Side-chain edits to a nanobody against a Siphonobacter TonB-dependent receptor

The target is a TonB-dependent receptor from an unclassified Siphonobacter, and the sequence used here may be just one domain of it. The binder is a 114-residue nanobody (VHH).

Target sequence: MTIEGQLVTRQNQPISDATILIQSGPGAFAEVAALTDANGKFSLSGLNQPGDYQVLVTTTVQQKSFTVHVPATSQTFVL

Starting nanobody: QVQLVESGGGLVQVGGSLRLSCVVSGSVEGVLLIGWYRQAPGKRREMVADIFAAGPTDYAGSVKGRFTISRDNAKKTSYLQMNNVKPEDTGVYYCRLIALRLYWGQGTQVTVSS

Predicted structure:
């Protein structure tokens, strides 16, 4: 299972080179992070169970957590 | 292999000061932030302070004006200066690093006595 989406500013500008990782959730999950690409896109894989995940987004200037209900449609995270 | 090793914990009197250190050993790329969490007996682990790679800092409201986070990149070390400590600052203090992974240290105990 995966969490996919895009990271943007409030002005809908993509945020690249941010780290997306699972902070908490059901079952076992991968310990590696996804990076956002030049368009702010990310794909976080290695989820083995449906349920509520806390997804932690970190940039060089800020950090924010989001709740995702897996299985989910593509996410838009706004910082 | 990346390891975070905290030190500097111990017993401190109310109103006193203590400095915690976190040394990052091993090779880590893409560090975005390093910070400090704490866990008091019977409570959840809570954020204390973060210092981001670009320089901004962030603090829990309960420690603003009393605690200062800093870093020395040459020594791969983060510091938490704790001033004017209160009984509610008692707990285990953990170093946390965000890069391509989340890393935690083992923790160092701080006990504030009256």
């Amino acid at each position: 299972m995966t969490i996919e989406g895009q990271l943007v500013t409030r002005q809908n500008q993509p945020i690249s080179d941010a780290t997306i990782l699972i902070q908490s959730g059901p079952g076992a999950f991968a310990e590696v992070a996804a990076l956002t690409d030049a368009n702010g896109k990310f794909s976080l894989s290695g989820l083995n169970q449906p349920g509520d995940y806390q997804v932690l987004v970190t940039t060089t200037v800020q950090q924010k957590s989001f709740t995702v209900h897996v299985p989910a449609t593509s996410q838009t995270f706004v910082l | 292999q990346v390891q975070l090793v905290e030190s500097g914990g111990g017993l401190v009197q109310v109103g006193g000061s203590l400095r915690l250190s976190c040394v990052v050993s091993g090779s880590v790329e893409g560090v975005l932030l390093i910070g400090w969490y704490r866990q008091a007996p019977g409570k959840r682990r809570e954020m204390v302070a973060d210092i981001f790679a670009a320089g901004p800092t962030d603090y829990a409201g309960s420690v603003k004006g009393r605690f200062t986070i800093s870093r020395d990149n040459a020594k791969k070390t983060s510091y938490l200066q704790m001033n004017n400590v209160k009984p509610e600052d008692t707990g285990v203090y953990y170093c946390r690093l965000i890069a391509l992974r989340l890393y935690w240290g083992q923790g160092t105990q701080v006990t504030v006595s009256s």

The site combines strand residues of the target (Asp17, Ala18, Thr19, Leu21, Gln23, Leu35, Leu56, Thr58 and Gln63) with loop residues from Glu31 to Ala33 and from Thr59 to Gln62. At the start, the nanobody's CDR1 sits around target Thr58, CDR2 covers Thr60 to Gln63, and CDR3 reaches Thr19, Leu21, Leu35 and Thr58. Numbering runs sequentially along each chain and follows no antibody scheme.

Every structure and every change in binding below is a computed prediction, unconfirmed by measurement. Each variant carries one edit to the nanobody and is compared with the parent, meaning the best design up to that point.

1. Swapped into the parent, p.Arg96His makes no real difference to predicted binding. Arg96, in CDR3, only grazes target Leu56 and Gln63, and the shorter histidine makes no lasting contact. There seems to be little to lose here in this parent, and the edit is not kept.

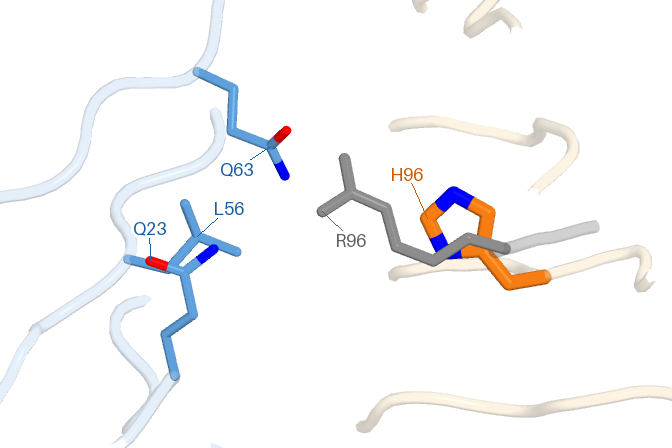
The p.Arg96His edit near target Gln23, Leu56 and Gln63, with the old side chain gray, the new one orange and target residues blue, as in all the close-ups. These views use one predicted model apiece and draw its polar contacts as dashes; the text follows the consensus of the predictions, so the two can differ.

2. The model suggests that p.Leu32Ala leaves affinity about where it was. Leu32, in CDR1, lies against target Thr19, Thr58, Thr59 and Thr60, while alanine reaches only Thr58. The backbone hydrogen bond from binder Ala99 to target Thr19 also goes. That these losses cost so little suggests the leucine contributes less than its footprint implies. The parent is unchanged.

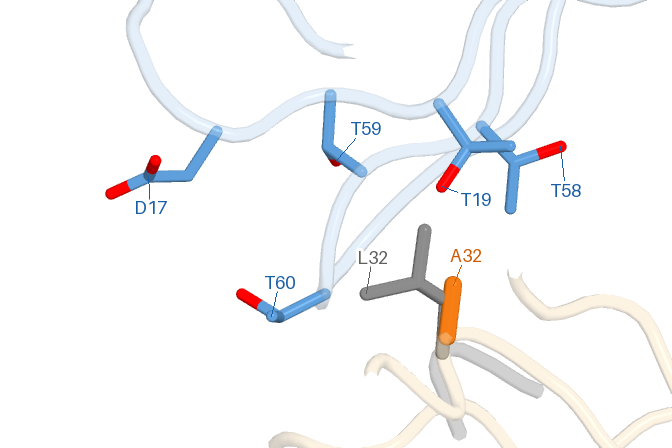
The p.Leu32Ala edit with target Asp17, Thr19 and Thr58 to Thr60.

3. The p.Leu32Val edit yields a binder predicted to grip about as firmly as the parent. Like alanine, valine keeps the contact with target Thr58 and gives up Thr19, Thr59 and Thr60, and binder Ala99 again loses its hydrogen bond. The extra carbons bring no evident advantage over alanine, and leucine stays.

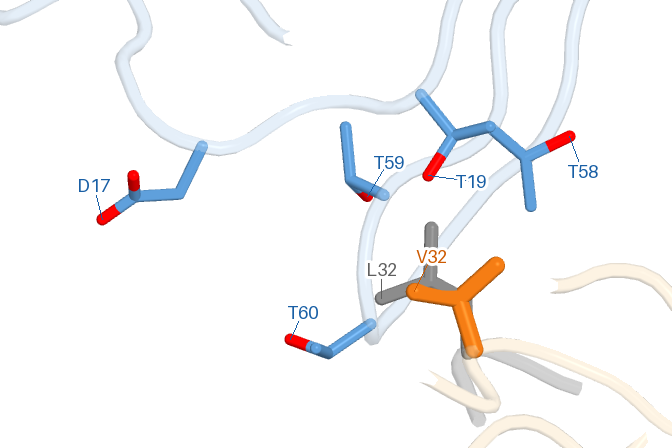
The p.Leu32Val edit beside target Asp17, Thr19 and Thr58 to Thr60.

4. With p.Leu32Ile, modelled binding drops. Leucine's fit against the target threonines gives way to a complex that cannot be placed reliably, so there are no new contacts to interpret. Branching next to the backbone cannot be the whole explanation, since valine has it too and is tolerated in this parent. Isoleucine's particular combination of shape and bulk may fit poorly. The edit is dropped.

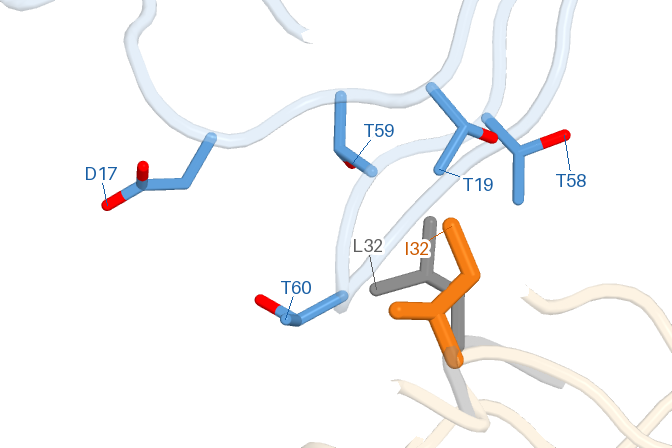
The p.Leu32Ile edit shown with target Asp17, Thr19 and Thr58 to Thr60.

5. Judged against the parent, the p.Ala54Val variant's predicted hold is far looser. Ala54, in CDR2, rests on target Thr60 and forms a backbone-to-backbone hydrogen bond with it. With valine, no dependable binding pose emerges. Main chains must come close to pair like this, so a branched side chain plausibly crowds the approach. Alanine stays.

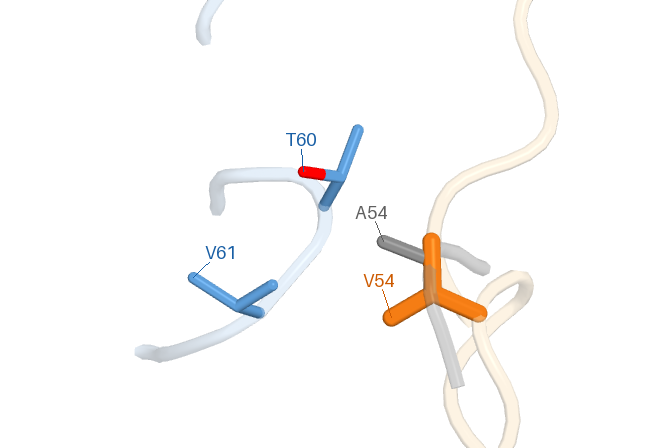
The p.Ala54Val edit next to target Thr60 and Val61.

6. Introduced into the parent, p.Phe52Gly severely impairs computed binding. The CDR2 phenylalanine spreads across target Thr60, Val61, Gln62 and Gln63, and without it the model finds no convincing arrangement. Glycine removes that whole surface and makes the backbone more flexible, either of which could contribute. The parent keeps Phe52.

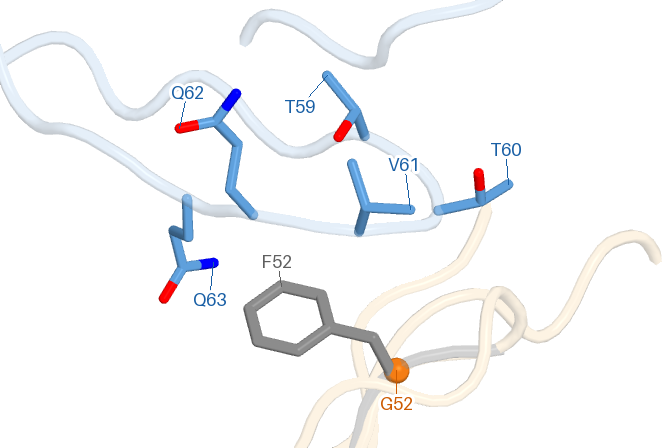
The p.Phe52Gly variant laid onto the parent's pose, with target Thr59 to Gln63.

7. The model puts affinity higher than before with p.Leu33Val. Leu33, in CDR1, touches target Thr58 and Gln63. Valine keeps only Thr58, and binder Ala99 loses its backbone hydrogen bond to target Thr19, so the contacts at the edit do not explain the gain. However, binder Arg96 now hydrogen bonds to Gln63, and the smaller residue may leave it room to do so. This variant becomes the parent.

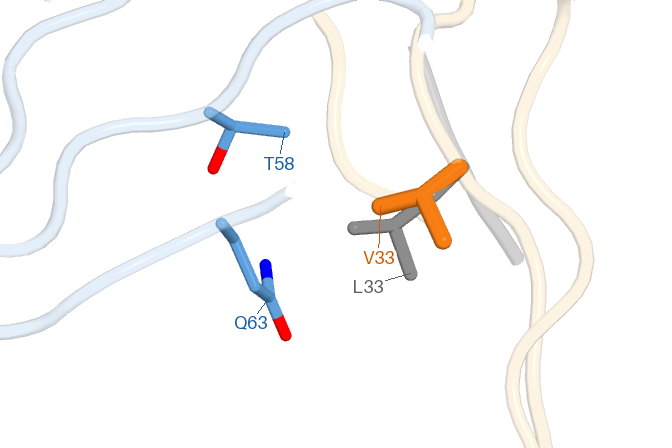
The p.Leu33Val edit with target Thr58 and Gln63.

8. The p.Arg96Ala edit gives a binder expected to grip far less firmly than the parent. Alanine cannot replace the arginine's hydrogen bond to target Gln63, and the pose becomes uncertain. Histidine was tolerated here, but it is much larger than alanine and was tested before that bond formed. Bulk, the bond or both may therefore matter. Arg96 is retained.

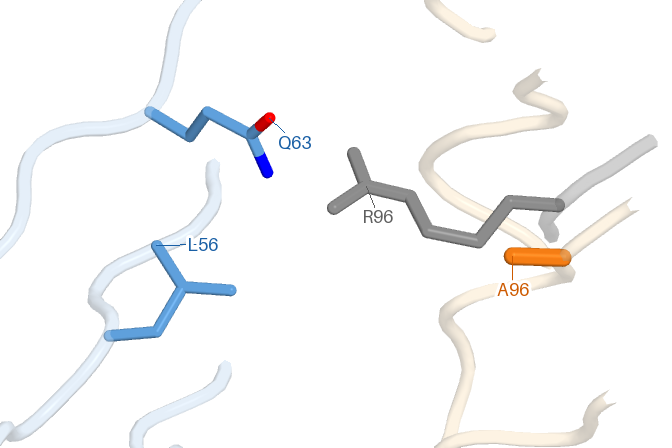
The p.Arg96Ala edit near target Leu56 and Gln63.

9. On trying p.Asp50Leu, binding falls in the model. Asp50, in CDR2, just brushes target Gln63, whereas leucine packs against it. Meanwhile, binder Ala53 loses its backbone pairing with target Thr60, and binder Ile98 comes off target Leu21. A hydrophobic group beside the polar glutamine apparently gains a local contact at the expense of the wider fit. The edit is discarded.

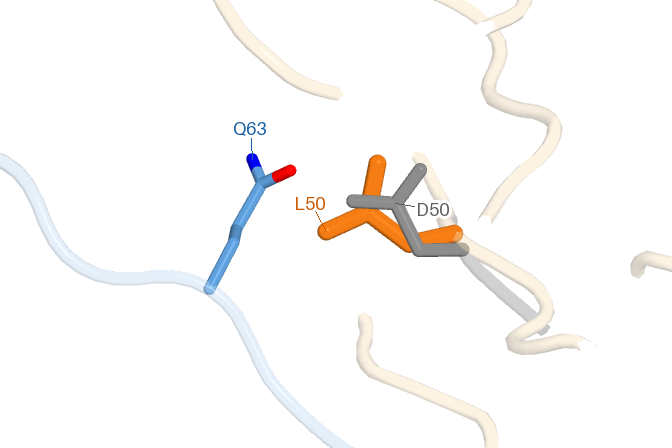
The p.Asp50Leu edit beside target Gln63.

10. Set against the parent, p.Arg96Tyr has a predicted hold that is neither firmer nor looser. Tyrosine hydrogen bonds to target Gln63 as arginine does, which suggests that a positive charge is not required. The rest of CDR3 trades contacts: Ile98 now touches target Thr19 and Ala99 regains its backbone bond to it, while Leu100 loses its backbone pairing with target Ala33. With no net gain, arginine stays.

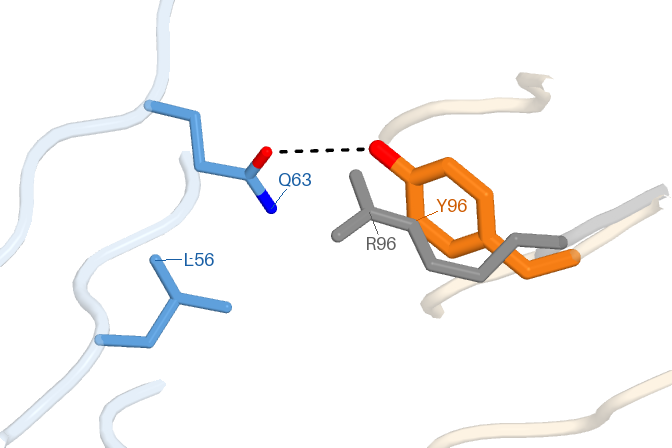
The p.Arg96Tyr edit with target Leu56 and Gln63.

11. Placed in the parent, p.Phe52Ile sharply weakens predicted binding. The ring's contacts along target Thr60 to Gln63 are replaced by no trustworthy pose, as happened with glycine. Isoleucine is substantial and hydrophobic, so those properties alone seem insufficient. The broad, flat aromatic face is probably what suits this stretch of the target. Phe52 remains.

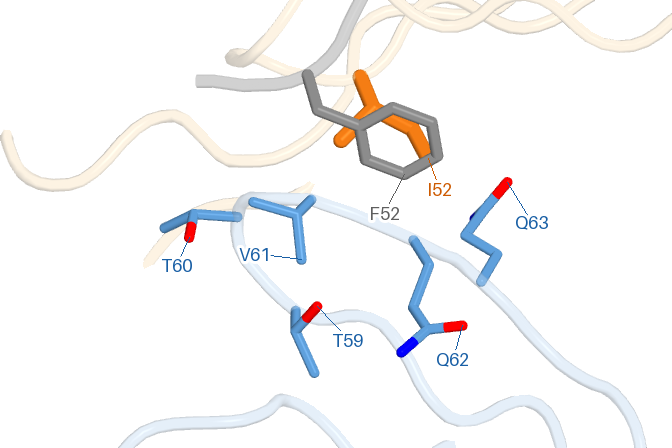
The p.Phe52Ile edit alongside target Thr59 to Gln63.

12. According to the model, p.Gly30Tyr raises affinity. Gly30, in CDR1, has no persistent contact with the target. Tyrosine lies against target Asp17, Thr19 and Leu35 and hydrogen bonds to the Asp17 backbone. The gain likely comes from covering surface that glycine cannot reach, with a ring that suits the nonpolar Leu35. This variant is the new parent, carrying Tyr30 and Val33.

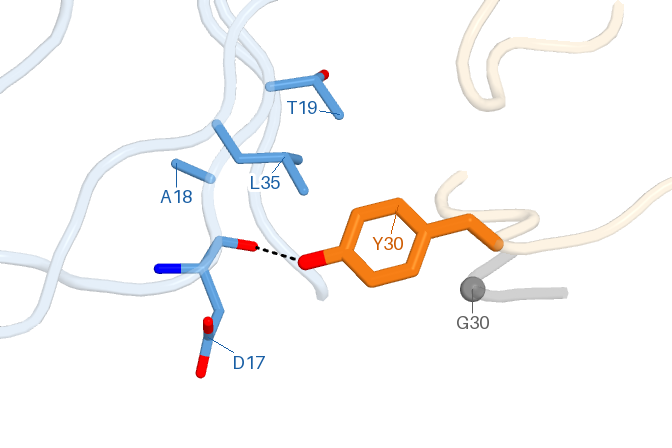
The p.Gly30Tyr edit with target Asp17, Ala18, Thr19 and Leu35.

13. The p.Ala54Gly edit produces a binder whose modelled grip matches the parent's. Glycine keeps the backbone hydrogen bond to target Thr60 but no longer packs against it, and neighboring binder Ala53 loses its own backbone bond to Thr60. Taken with the valine result, this suggests that position 54 mainly needs to stay small, with the methyl group being optional. The edit is not carried forward.

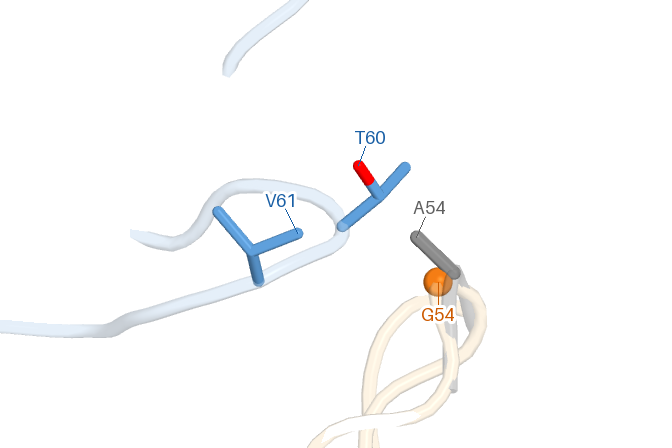
The p.Ala54Gly edit beside target Thr60 and Val61.

14. When p.Leu32Val is tried on the current parent, predicted binding drops. Valine keeps leucine's contacts with target Thr19, Thr58 and Thr59 but misses Thr60, and binder Tyr30 comes away from Thr19. In exchange, binder Val33 settles on Thr58 and binder Asp50 hydrogen bonds to Gln63. These mixed changes do not clearly account for the decline. The same edit was neutral in variant 3, so its effect seems to depend on the nearby CDR1 residues, which have since changed. Leucine stays.

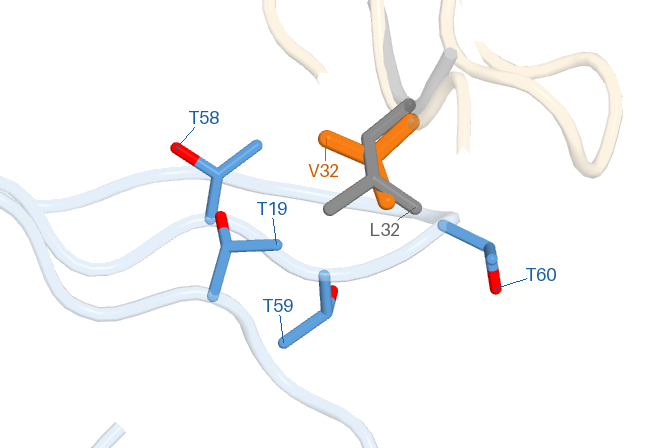
The p.Leu32Val edit in the Tyr30 and Val33 background, with target Thr19 and Thr58 to Thr60.

15. Compared with the parent, the p.Leu32Arg variant's computed hold is firmer. Arginine gives up target Thr60 but still lies along Thr19, Thr58 and Thr59, and it adds a salt bridge to Asp17 and a hydrogen bond to that residue's backbone. Its long aliphatic stem appears to stand in for leucine while the charged tip reaches the acid. Binder Asp50 gains a hydrogen bond to Gln63 and binder Tyr30 leaves Thr19, but both also happen in variant 14, so the Asp17 interactions are the likelier source of the gain. This variant becomes the parent.

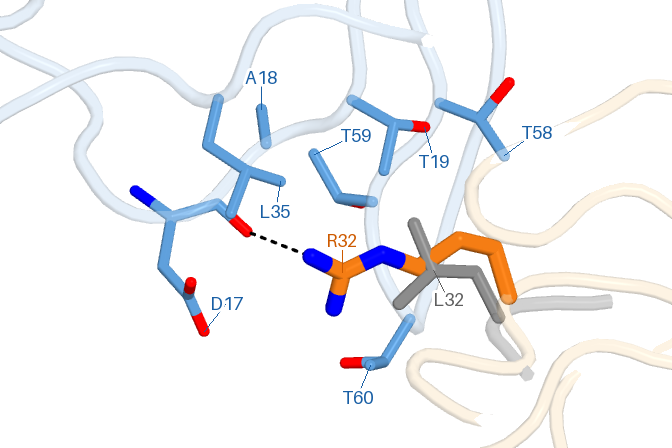
The p.Leu32Arg edit among target Asp17, Thr19, Leu35 and Thr58 to Thr60.

16. Swapped into the parent, p.Tyr30Phe leaves expected binding essentially unchanged. With binder Arg32 engaging target Asp17, the tyrosine's remaining contact is with target Leu35, and phenylalanine preserves it. In this setting the ring seems to do the work and the hydroxyl looks dispensable. Tyr30 is kept.

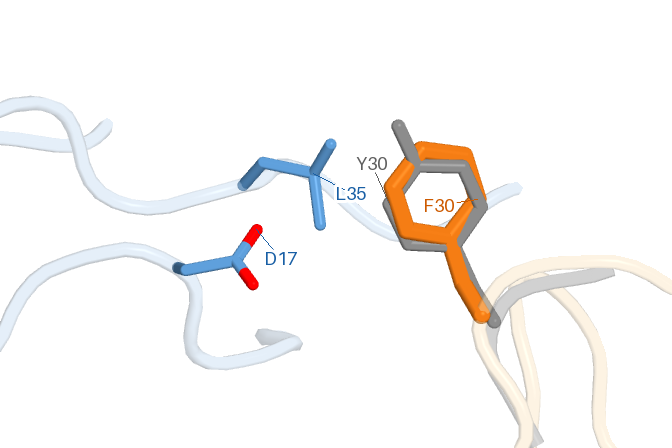
The p.Tyr30Phe edit with target Asp17 and Leu35.

17. The model suggests that p.Arg32Asn leaves affinity far lower than before. Asparagine still touches target Thr58 and Thr59, and it forms hydrogen bonds to Thr19 and the Thr58 backbone. Being short and neutral, though, it loses the salt bridge and backbone bond at Asp17, along with the packing on Thr19. The new bonds apparently cannot make up for that, which supports the idea that arginine's advantage lies in reach and charge. Arg32 stays.

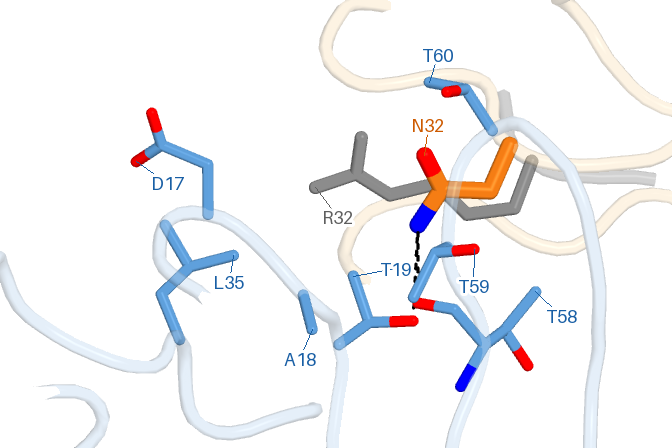
The p.Arg32Asn edit among target Asp17, Thr19, Leu35 and Thr58 to Thr60.

18. The p.Arg96Lys edit yields a binder predicted to grip less firmly than the parent. Lysine keeps the positive charge but only skims target Gln63, where arginine makes a hydrogen bond. Neutral tyrosine kept that bond and matched its parent, so once Val33 is present, reaching Gln63 with a suitable polar group seems to count for more than charge. The edit is set aside.

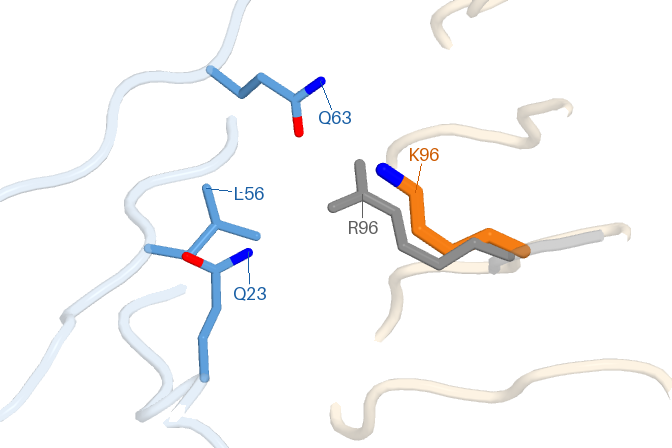
The p.Arg96Lys edit near target Gln23, Leu56 and Gln63.

19. With p.Glu29Pro, binding holds steady in the model. Neither glutamate nor proline at this CDR1 position makes a sustained contact with the target. Removing the charge and restricting the backbone have no apparent effect, as is plausible for a residue outside the interface. The parent stays as it is.

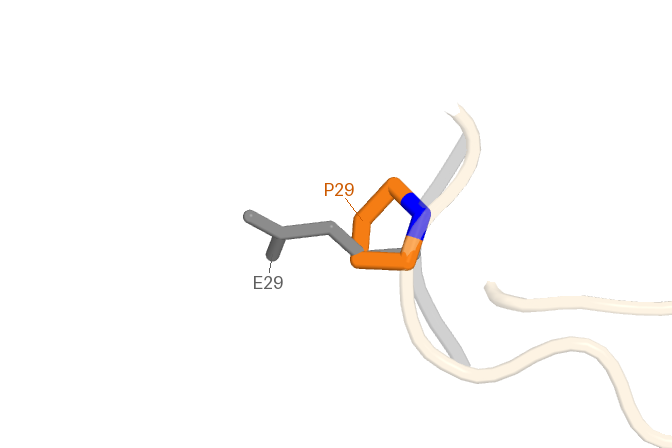
The p.Glu29Pro edit, with no target residue close enough to be drawn.

The best design overall is variant 15, which combines p.Gly30Tyr, p.Leu32Arg and p.Leu33Val, all in CDR1. It is predicted to bind far better than the starting nanobody, and its interface is modelled with confidence.

Final nanobody: QVQLVESGGGLVQVGGSLRLSCVVSGSVEYVRVIGWYRQAPGKRREMVADIFAAGPTDYAGSVKGRFTISRDNAKKTSYLQMNNVKPEDTGVYYCRLIALRLYWGQGTQVTVSS

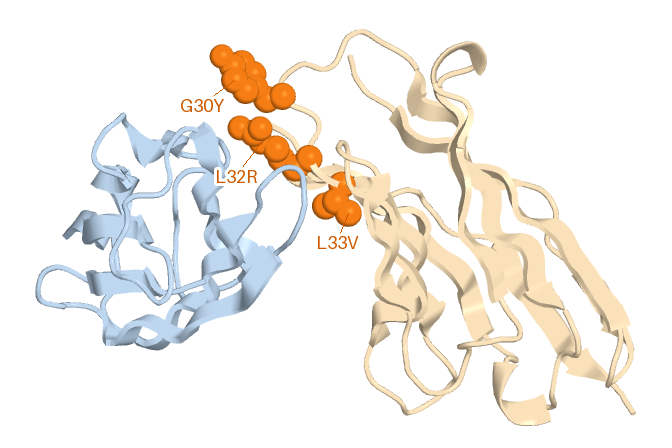
The whole final complex, with the target pale blue, the binder pale orange and the side chains that differ from the start as orange spheres.

So what does this target want from a binder? In CDR1, the predictions favor arginine at position 32, long enough to lie across target Thr19, Thr58 and Thr59 and still pair with Asp17. They also favor an aromatic ring at 30 against target Leu35, either tyrosine or phenylalanine once Arg32 is present, and valine over leucine at 33, beside Thr58.

In CDR2, they favor phenylalanine at 52 across target Thr60 to Gln63, and alanine or glycine at 54, where the backbone pairs with Thr60. Target Gln63 appears to prefer polar partners: aspartate at binder position 50, and a long hydrogen-bonding side chain such as arginine or tyrosine at 96.

Other binder residues complete the modelled interface, although no edit tests them. Ala53 pairs with the backbone of target Thr60, and Pro56 rests on Val61. In CDR3, Ile98 covers target Leu56 and Thr58, Leu100 touches Leu35 and pairs with the Ala33 backbone, Arg101 forms a salt bridge with Glu31 and lies on Val32, and Leu102 meets Leu21.

The predictions argue against removing the ring at 52, adding branched bulk at 54, putting leucine at 50, or using alanine or lysine at 96. At 32, they disfavor asparagine, isoleucine and, in the edited CDR1, valine. Since that valine is harmless in one parent and costly in another, a substitution here is best judged alongside the neighbors it will actually have.